# Side-chain swaps in a nanobody against RP714

The target was the putative ankyrin repeat protein RP714 from Rickettsia prowazekii, possibly a single domain of it.

Target sequence: MPQLLTPPLSPLIIAVLNGNIEYTSELLQNGVDIDVRDKNGNSALHIAASKGYTKIATMLLLYGATIDAPNFELATPLHYAAANNYKDLTQYLLNMNANKSAVNKYN

Starting nanobody (VHH, 124 residues): EVQLVESGGGLVQPGGSLRLSCAASGFTLSKFLMSWVRQAPGKGLEWIGRITSNGGTTYNPSLKSLVTISRDNSKNTLYLQMNSLRAEDTATYYCAKEILILVGDYFRPYYPYWGQGTTVTVSS

Predicted structure:
């Protein structure tokens, strides 16, 4: 039953899970912790990358989200964008100098 | 109340260096996107660069080699280091809290809070 005792998700994680660009923008403008993690170690950028939310991902990066942070599976946001074949987002993350030395357990 | 107070301006000779300071009160500077902008006499605002909450910096490409933005979180203070100053760098320099708004496919800056500025004069 440990999942029933998990602390509530950050509003930023919830906003990005819902693809809510307007709420995500509001939270960032008000100084939310941009690198907050969910129970799997995913940041908001991981979630945006895994769902192909390119404008949300771009906004997170412009506000300074950590581009190459590994989650608990050692996956970075780039790994999720590439795995889901989001070509434009994958290229954008590559151009933002995502950490190419990171190694996840699937690579 | 939110305040941003720039300081460190003054008269400097061409080729000189100057460090500007921006003291923030009423908010934690390191939580926000912060920028330096300048306005030369009779000109519009020119963006210099920004620092993110994680300390990453991005600069106007035309100024990139001449400026460095840094932050001291213990003093809630933002800095602009300027080197190799020229007469065209004469301007009033402002620090500002920045937000990004989406216009079409591009994010554009908006500055809801900024200070009175500090004036730098580079005399030849």
């Amino acid at each position: 039953m440990p999942q029933l005792l998990t602390p509530p998700l950050s509003p930023l994680i919830i906003a990005v899970l819902n693809g809510n660009i307007e709420y995500t923008s509001e939270l960032l403008q008000n100084g939310v912790d941009i690198d907050v993690r969910d129970k799997n170690g995913n940041s908001a950028l991981h979630i945006a990358a895994s769902k192909g939310y390119t404008k949300i991902a771009t906004m997170l990066l412009l506000y300074g989200a950590t581009i190459d942070a590994p989650n608990f599976e050692l996956a970075t946001p780039l790994h999720y964008a590439a795995a889901n074949n989001y070509k434009d987002l994958t290229q954008y993350l590559l151009n933002m100098n995502a950490n190419k030395s990171a190694v996840n357990k699937y690579n | 109340e939110v305040q941003l107070v720039e300081s460190g301006g003054g008269l400097v000779q061409p080729g000189g260096s100057l460090r500007l300071s921006c003291a923030a009160s009423g908010f934690t500077l390191s939580k926000f996107l912060m920028s330096w902008v300048r306005q030369a006499p009779g000109k519009g605002l020119e963006w210099i660069g920004r620092i993110t909450s994680n300390g990453g910096t991005t600069y106007n490409p035309s100024l990139k080699s001449l400026v460095t933005i840094s932050r001291d979180n213990s003093k809630n203070t933002l800095y602009l280091q300027m080197n190799s100053l020229r007469a065209e760098d004469t301007a009033t320099y402002y620090c500002a809290k920045e937000i990004l708004i989406l216009v079409g496919d591009y994010f554009r800056p908006y500055y809801p809070y900024w200070g009175q500025g500090t004036t730098v004069t580079v005399s030849s």

All structures were model-generated, and binding effects were predicted from them rather than measured. Numbering is sequential along each chain, with no antibody scheme.

The site comprised target helix residues S25, Q29, N30, K55, T58, M59, L62 and Y63, and loop residues G31, I34, D35, G64 and T66. Initially, binder L33, T52 and L100 gathered around target Y63, while binder F107 covered target T58, M59 and L62. Binder D105 formed a salt bridge with target K55.

## 1. F32Y, F107Y

This variant was predicted to associate about as readily as the starting design, which remained the baseline. Binder Y32 and Y107 added hydrogen bonds to the backbones of target N30 and K55, respectively. These may only have repaid the cost of stripping water from the new hydroxyls.

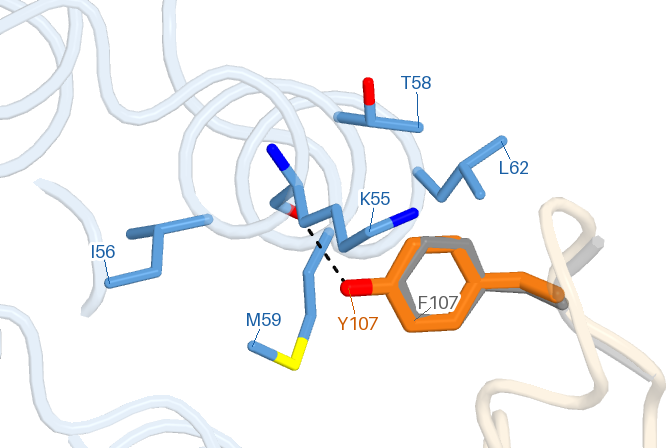
F107Y beside target K55, T58, M59 and L62, with the old side chain gray, the new one orange and target residues blue. Only one of the repeated predictions is pictured each time, with dashes for its possible hydrogen bonds; a bond that most other predictions lack is treated as absent in the text.

## 2. N54K, L100F, Y111F

Predicted affinity improved, and this variant became the baseline. In CDR2, N54K traded hydrogen bonds to target D35, G64 and T66 for a salt bridge with D35 and contact with I34. In CDR3, F100 retained leucine's contacts with target L62 and Y63, including a backbone hydrogen bond, while position 111 made no steady contact. Charge pairing, aromatic packing or both could explain the gain.

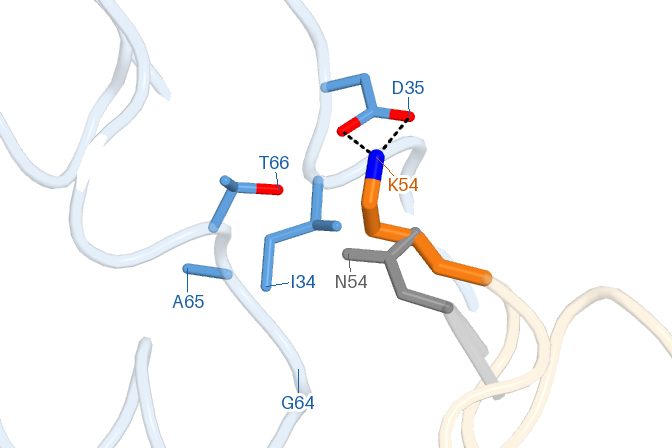
N54K beside target I34, D35, G64 and T66.

## 3. K54N, I99V, F100M

Together these swaps strongly destabilized the modelled complex and were dropped. Binder N54 recovered its hydrogen bonds but gave up the salt bridge, M100 lost target L62, and V99 still met target Q29. Binder K97 also lost its hydrogen bond to the target Q29 backbone. New contacts with target N107 evidently did not compensate.

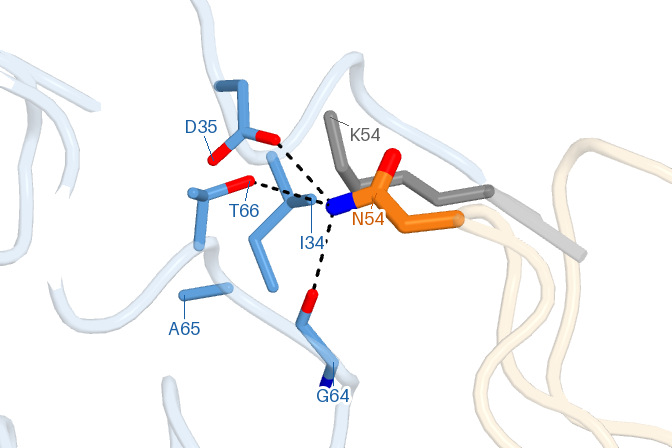
K54N beside target I34, D35, G64 and T66.

## 4. K31L, F100W

The predicted binding outlook was strongly negative, so the baseline stood. Binder K31 had touched target G31, and F100 target L62 and Y63, but the variant could not be placed reliably. Tryptophan may have been too bulky, though K31L could also be responsible.

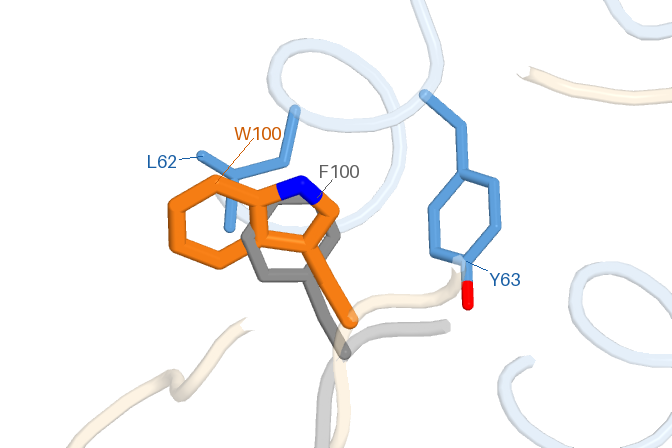
F100W beside target L62 and Y63.

## 5. L33V, K54R, K97L

For predicted binding, this set was highly detrimental and was discarded. It altered the binder's partners for target Y63, D35 and Q29, respectively, and leucine cannot supply lysine's side-chain hydrogen bond. No trustworthy pose emerged, leaving the cause unresolved.

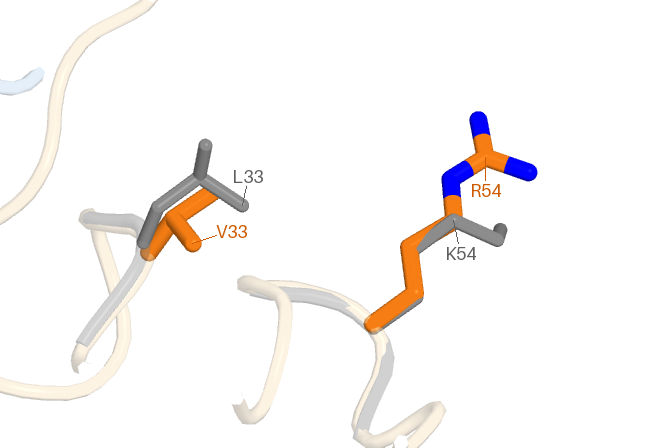
K54R and L33V, with the old binder overlaid on the new pose and no target residue close enough to draw.

## 6. L33F, F100I

This variant was predicted to associate far less readily than the baseline, which was kept. Both original side chains had rested against target Y63. Reshaping them together may have spoiled that fit, but the new placement was too uncertain to tell.

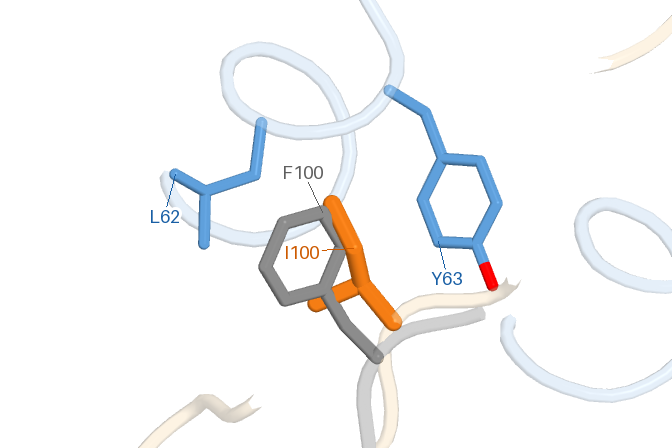
F100I beside target L62 and Y63.

## 7. S30G, F32L

Predicted affinity improved slightly, and both CDR1 swaps entered the baseline. Binder position 30 had no steady contact before or after. Binder L32 touched only target N30, whereas phenylalanine had also reached G31, so the contacts did not explain the gain.

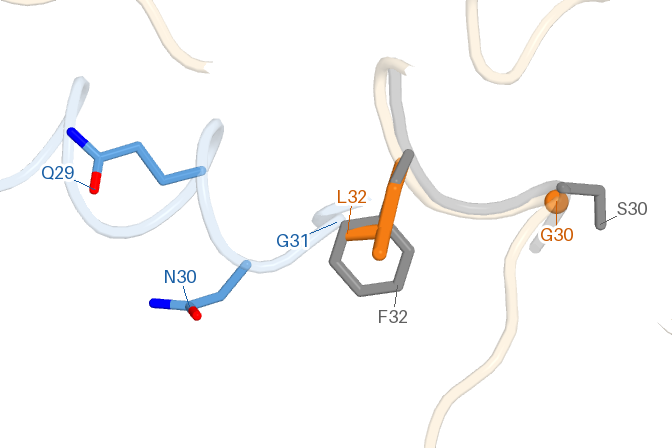
F32L and S30G with target Q29, N30 and G31.

## 8. F100I, F107Y

The pair destabilized the modelled complex and was not kept. Binder I100 retained target L62 and Y63, while Y107 exchanged packing against target K55 for a hydrogen bond to its backbone. Since F107Y had been tolerated in variant 1, losing the ring at binder position 100 seemed the likelier cause.

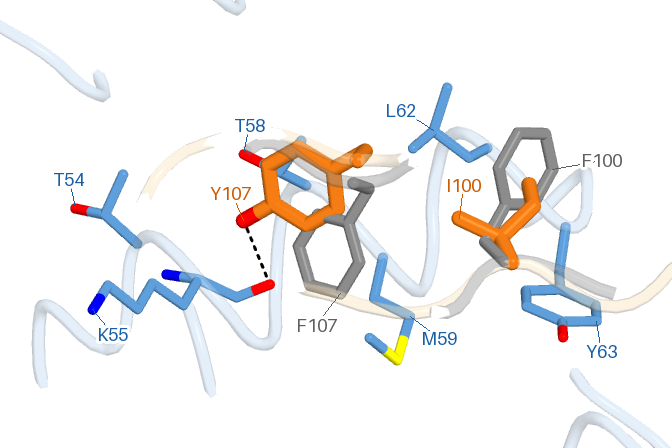
F107Y and F100I beside target K55, T58, M59, L62 and Y63.

## 9. G30S, V103I

The predicted binding outlook was neutral, and the baseline stayed. Neither binder position touched the target steadily with either side chain. Binder T52 lost contact with target Y63 at no evident net cost.

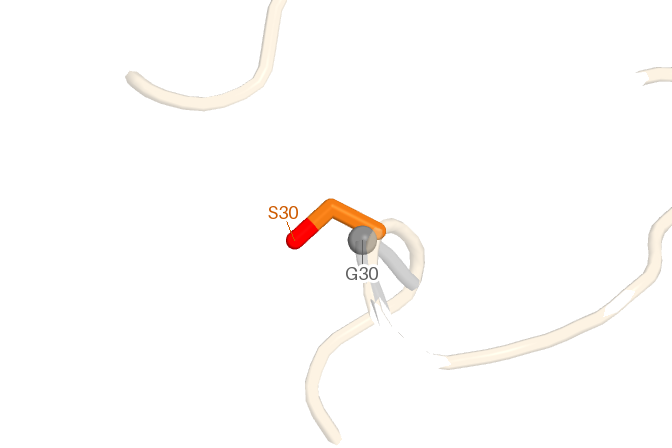
G30S, with no target residue close enough to draw.

## 10. R108E, Y110R

As far as predicted binding went, these CDR3 swaps were beneficial, and both joined the baseline. Neither position had steady target contact before or after. Altered loop shape or longer-range electrostatics might have contributed, but the contacts offered no explanation.

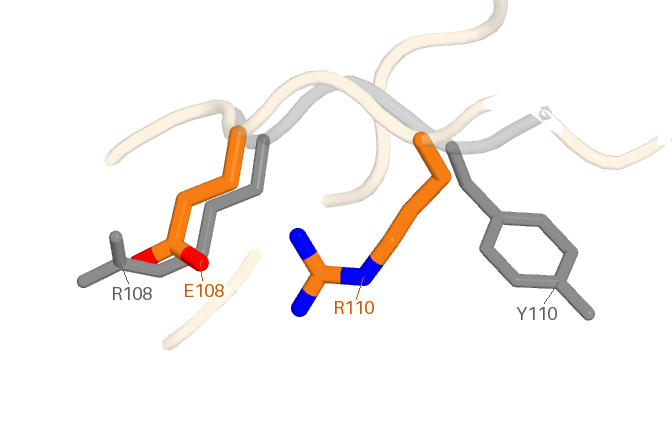
R108E and Y110R, with no target residue near enough to show.

## 11. K31T, L33W

This variant was expected to associate far less readily than the baseline and was dropped. Binder K31 and L33 had met target G31 and Y63, respectively, and no dependable pose remained. Tryptophan may have crowded target Y63, although K31T was not tested separately.

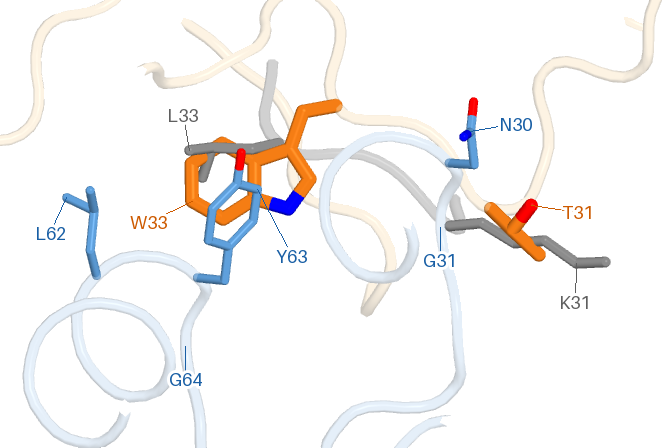
L33W and K31T with target N30, G31, L62, Y63 and G64.

## 12. L32T, T52Y, K54Y

Predicted affinity held steady, leaving the baseline in place. The binder took a different pose, in which T32 had no steady contact and Y52 touched target Y63 and hydrogen-bonded to the L62 backbone. Binder Y54 lay against target N30 and G31 instead of I34 and D35. The salt bridge thus appeared dispensable in this arrangement.

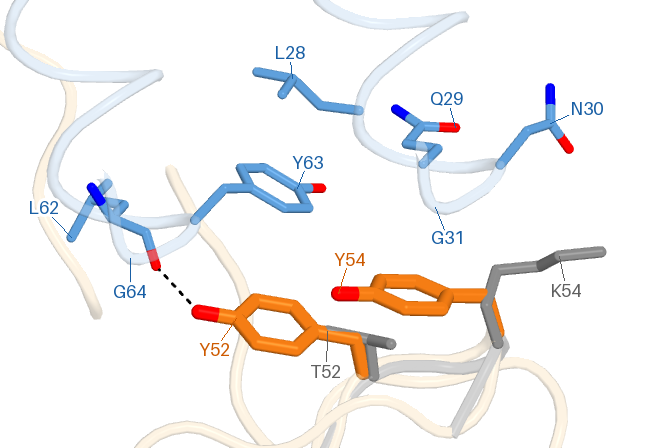
K54Y and T52Y with target N30, G31, L62 and Y63, the old binder overlaid on the new pose.

## 13. L32Q, I99F

These swaps greatly destabilized the modelled complex and were discarded. Binder Q32 only grazed the region around target N30, while F99 still met target Q29. The pose shifted, costing binder K31, K54 and K97 contacts with target G31, D35 and Q29, respectively. Added bulk at 99 or polarity at 32 may have displaced the binder.

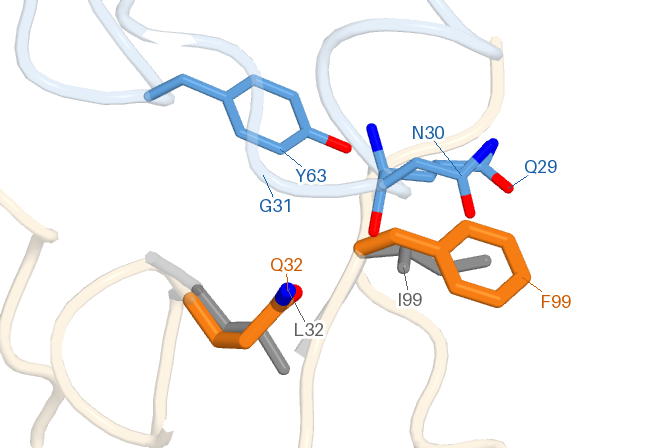
L32Q and I99F beside target Q29, N30, G31 and Y63.

## 14. T52L, K97Q, F107Y

The predicted binding outlook was negative, and the baseline stood. All three positions kept their partners, and binder Y107 and K54 gained hydrogen bonds. However, the pose moved, and binder K31, L32 and K54 lost packing against target G31, N30 and D35, which perhaps outweighed those gains.

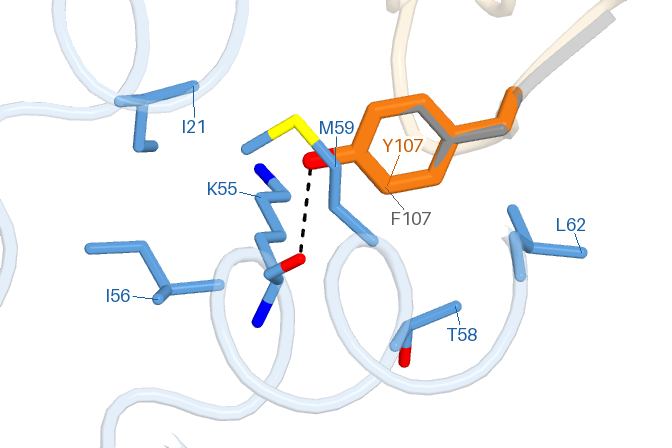
F107Y beside target K55, T58, M59 and L62.

## 15. L33I, T57L

For predicted binding, this pair was detrimental and was not kept. Binder I33 still touched target Y63, and position 57 still lacked steady contact. A shift in pose removed the same packing as in variant 14, possibly because isoleucine branches closer to the backbone than leucine.

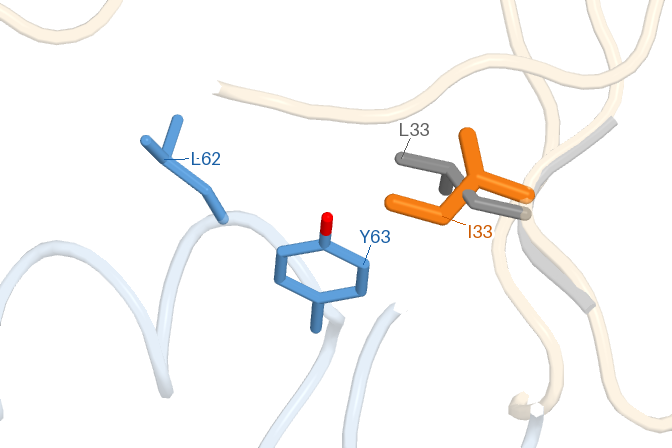
L33I beside target L62 and Y63.

## 16. K54N, F100L, E108R

With these reversions, the binder was predicted to associate less readily, so the baseline remained. Binder N54 replaced the salt bridge to target D35 with hydrogen bonding, L100 kept its partners, and R108 made no steady contact. Binder L102 and F107 lost target K55, and binder L32 lost target N30, suggesting a looser fit despite new contacts with target N107.

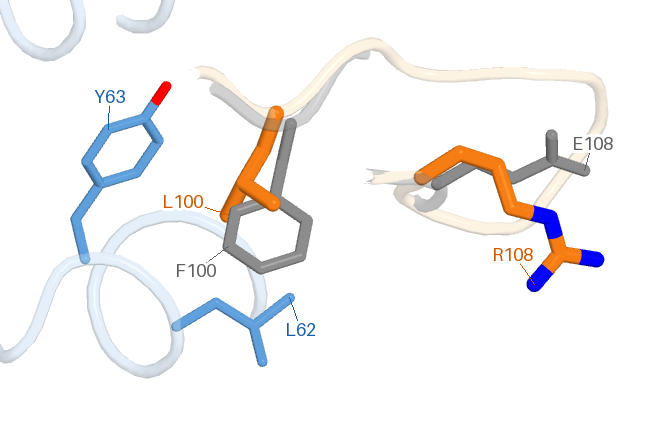
F100L and E108R with target L62 and Y63.

## 17. L33F, S53T, D105Q

Predicted affinity declined sharply, and the variant was dropped. Binder S53 had only brushed the target, but D105Q removed the charge paired with target K55, and L33F added bulk beside target Y63. Without a credible pose, their effects could not be told apart.

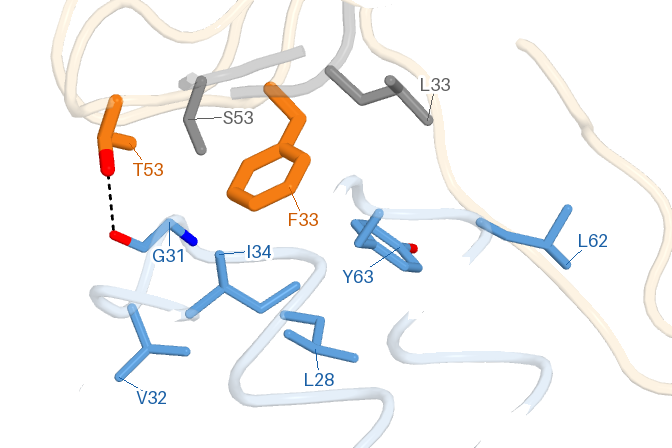
L33F and S53T with target G31, I34, L62 and Y63.

## 18. L32F, I99V

The pair destabilized the modelled complex, and the baseline was retained. Binder F32 reached target G31 as well as N30, and V99 stayed against target Q29, but the pose shifted. These contacts did not account for the decline.

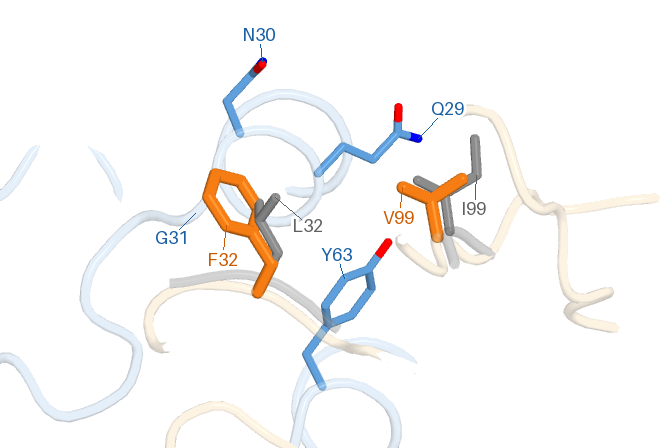
L32F and I99V beside target Q29, N30, G31 and Y63.

## 19. F100L, V103I

The predicted binding outlook was negative, and neither swap was kept. Binder L100 retained target L62 and Y63, yet binder L32, K54 and L102 lost packing against target N30, D35 and K55. V103I made no steady contact and had been tolerated in variant 9, which pointed toward the missing phenylalanine ring.

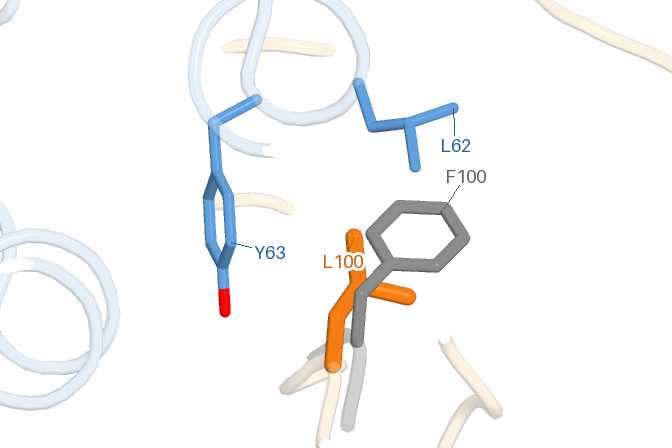
F100L beside target L62 and Y63.

## The final design and what the target favors

Variant 10 was the best overall, with a confidently modelled interface and far better predicted binding than the start. It carried S30G, F32L, N54K, L100F, R108E, Y110R and Y111F.

Final sequence: EVQLVESGGGLVQPGGSLRLSCAASGFTLGKLLMSWVRQAPGKGLEWIGRITSKGGTTYNPSLKSLVTISRDNSKNTLYLQMNSLRAEDTATYYCAKEIFILVGDYFEPRFPYWGQGTTVTVSS

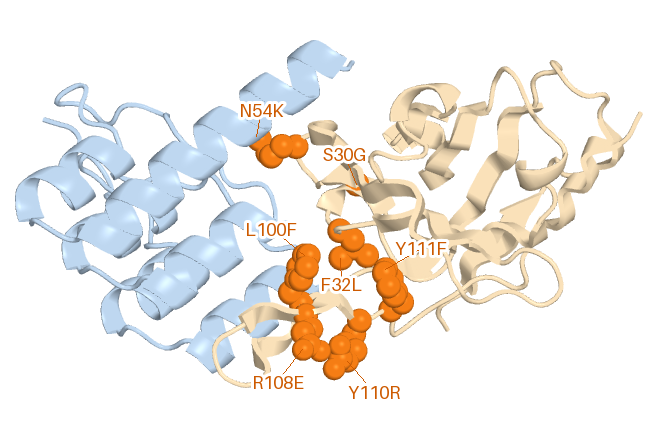
The whole final complex, with the target pale blue, the binder pale orange and side chains that differ from the start as orange spheres.

The predictions favored a hydrophobic center: binder L33 against target Y63, binder F100 against target L62 and Y63, and an aromatic ring at binder 107 over target T58, M59 and L62. Around it, they favored complementary charges, with binder K54 facing target D35 in this pose and binder D105 facing target K55. Binder K97 and I99 engaged target Q29, and binder L32 met target N30. Binder E108 and R110 were favored as a pair without steady contact.

The predictions argued against replacing binder L33, K97, I99 or F100, even with similar residues. Every variant that did so fared worse, although each also carried other swaps. Extra hydrogen bonds, such as the one from binder Y107, brought no net gain in the combinations tried, and keeping a residue's own contacts was often insufficient when packing elsewhere was lost.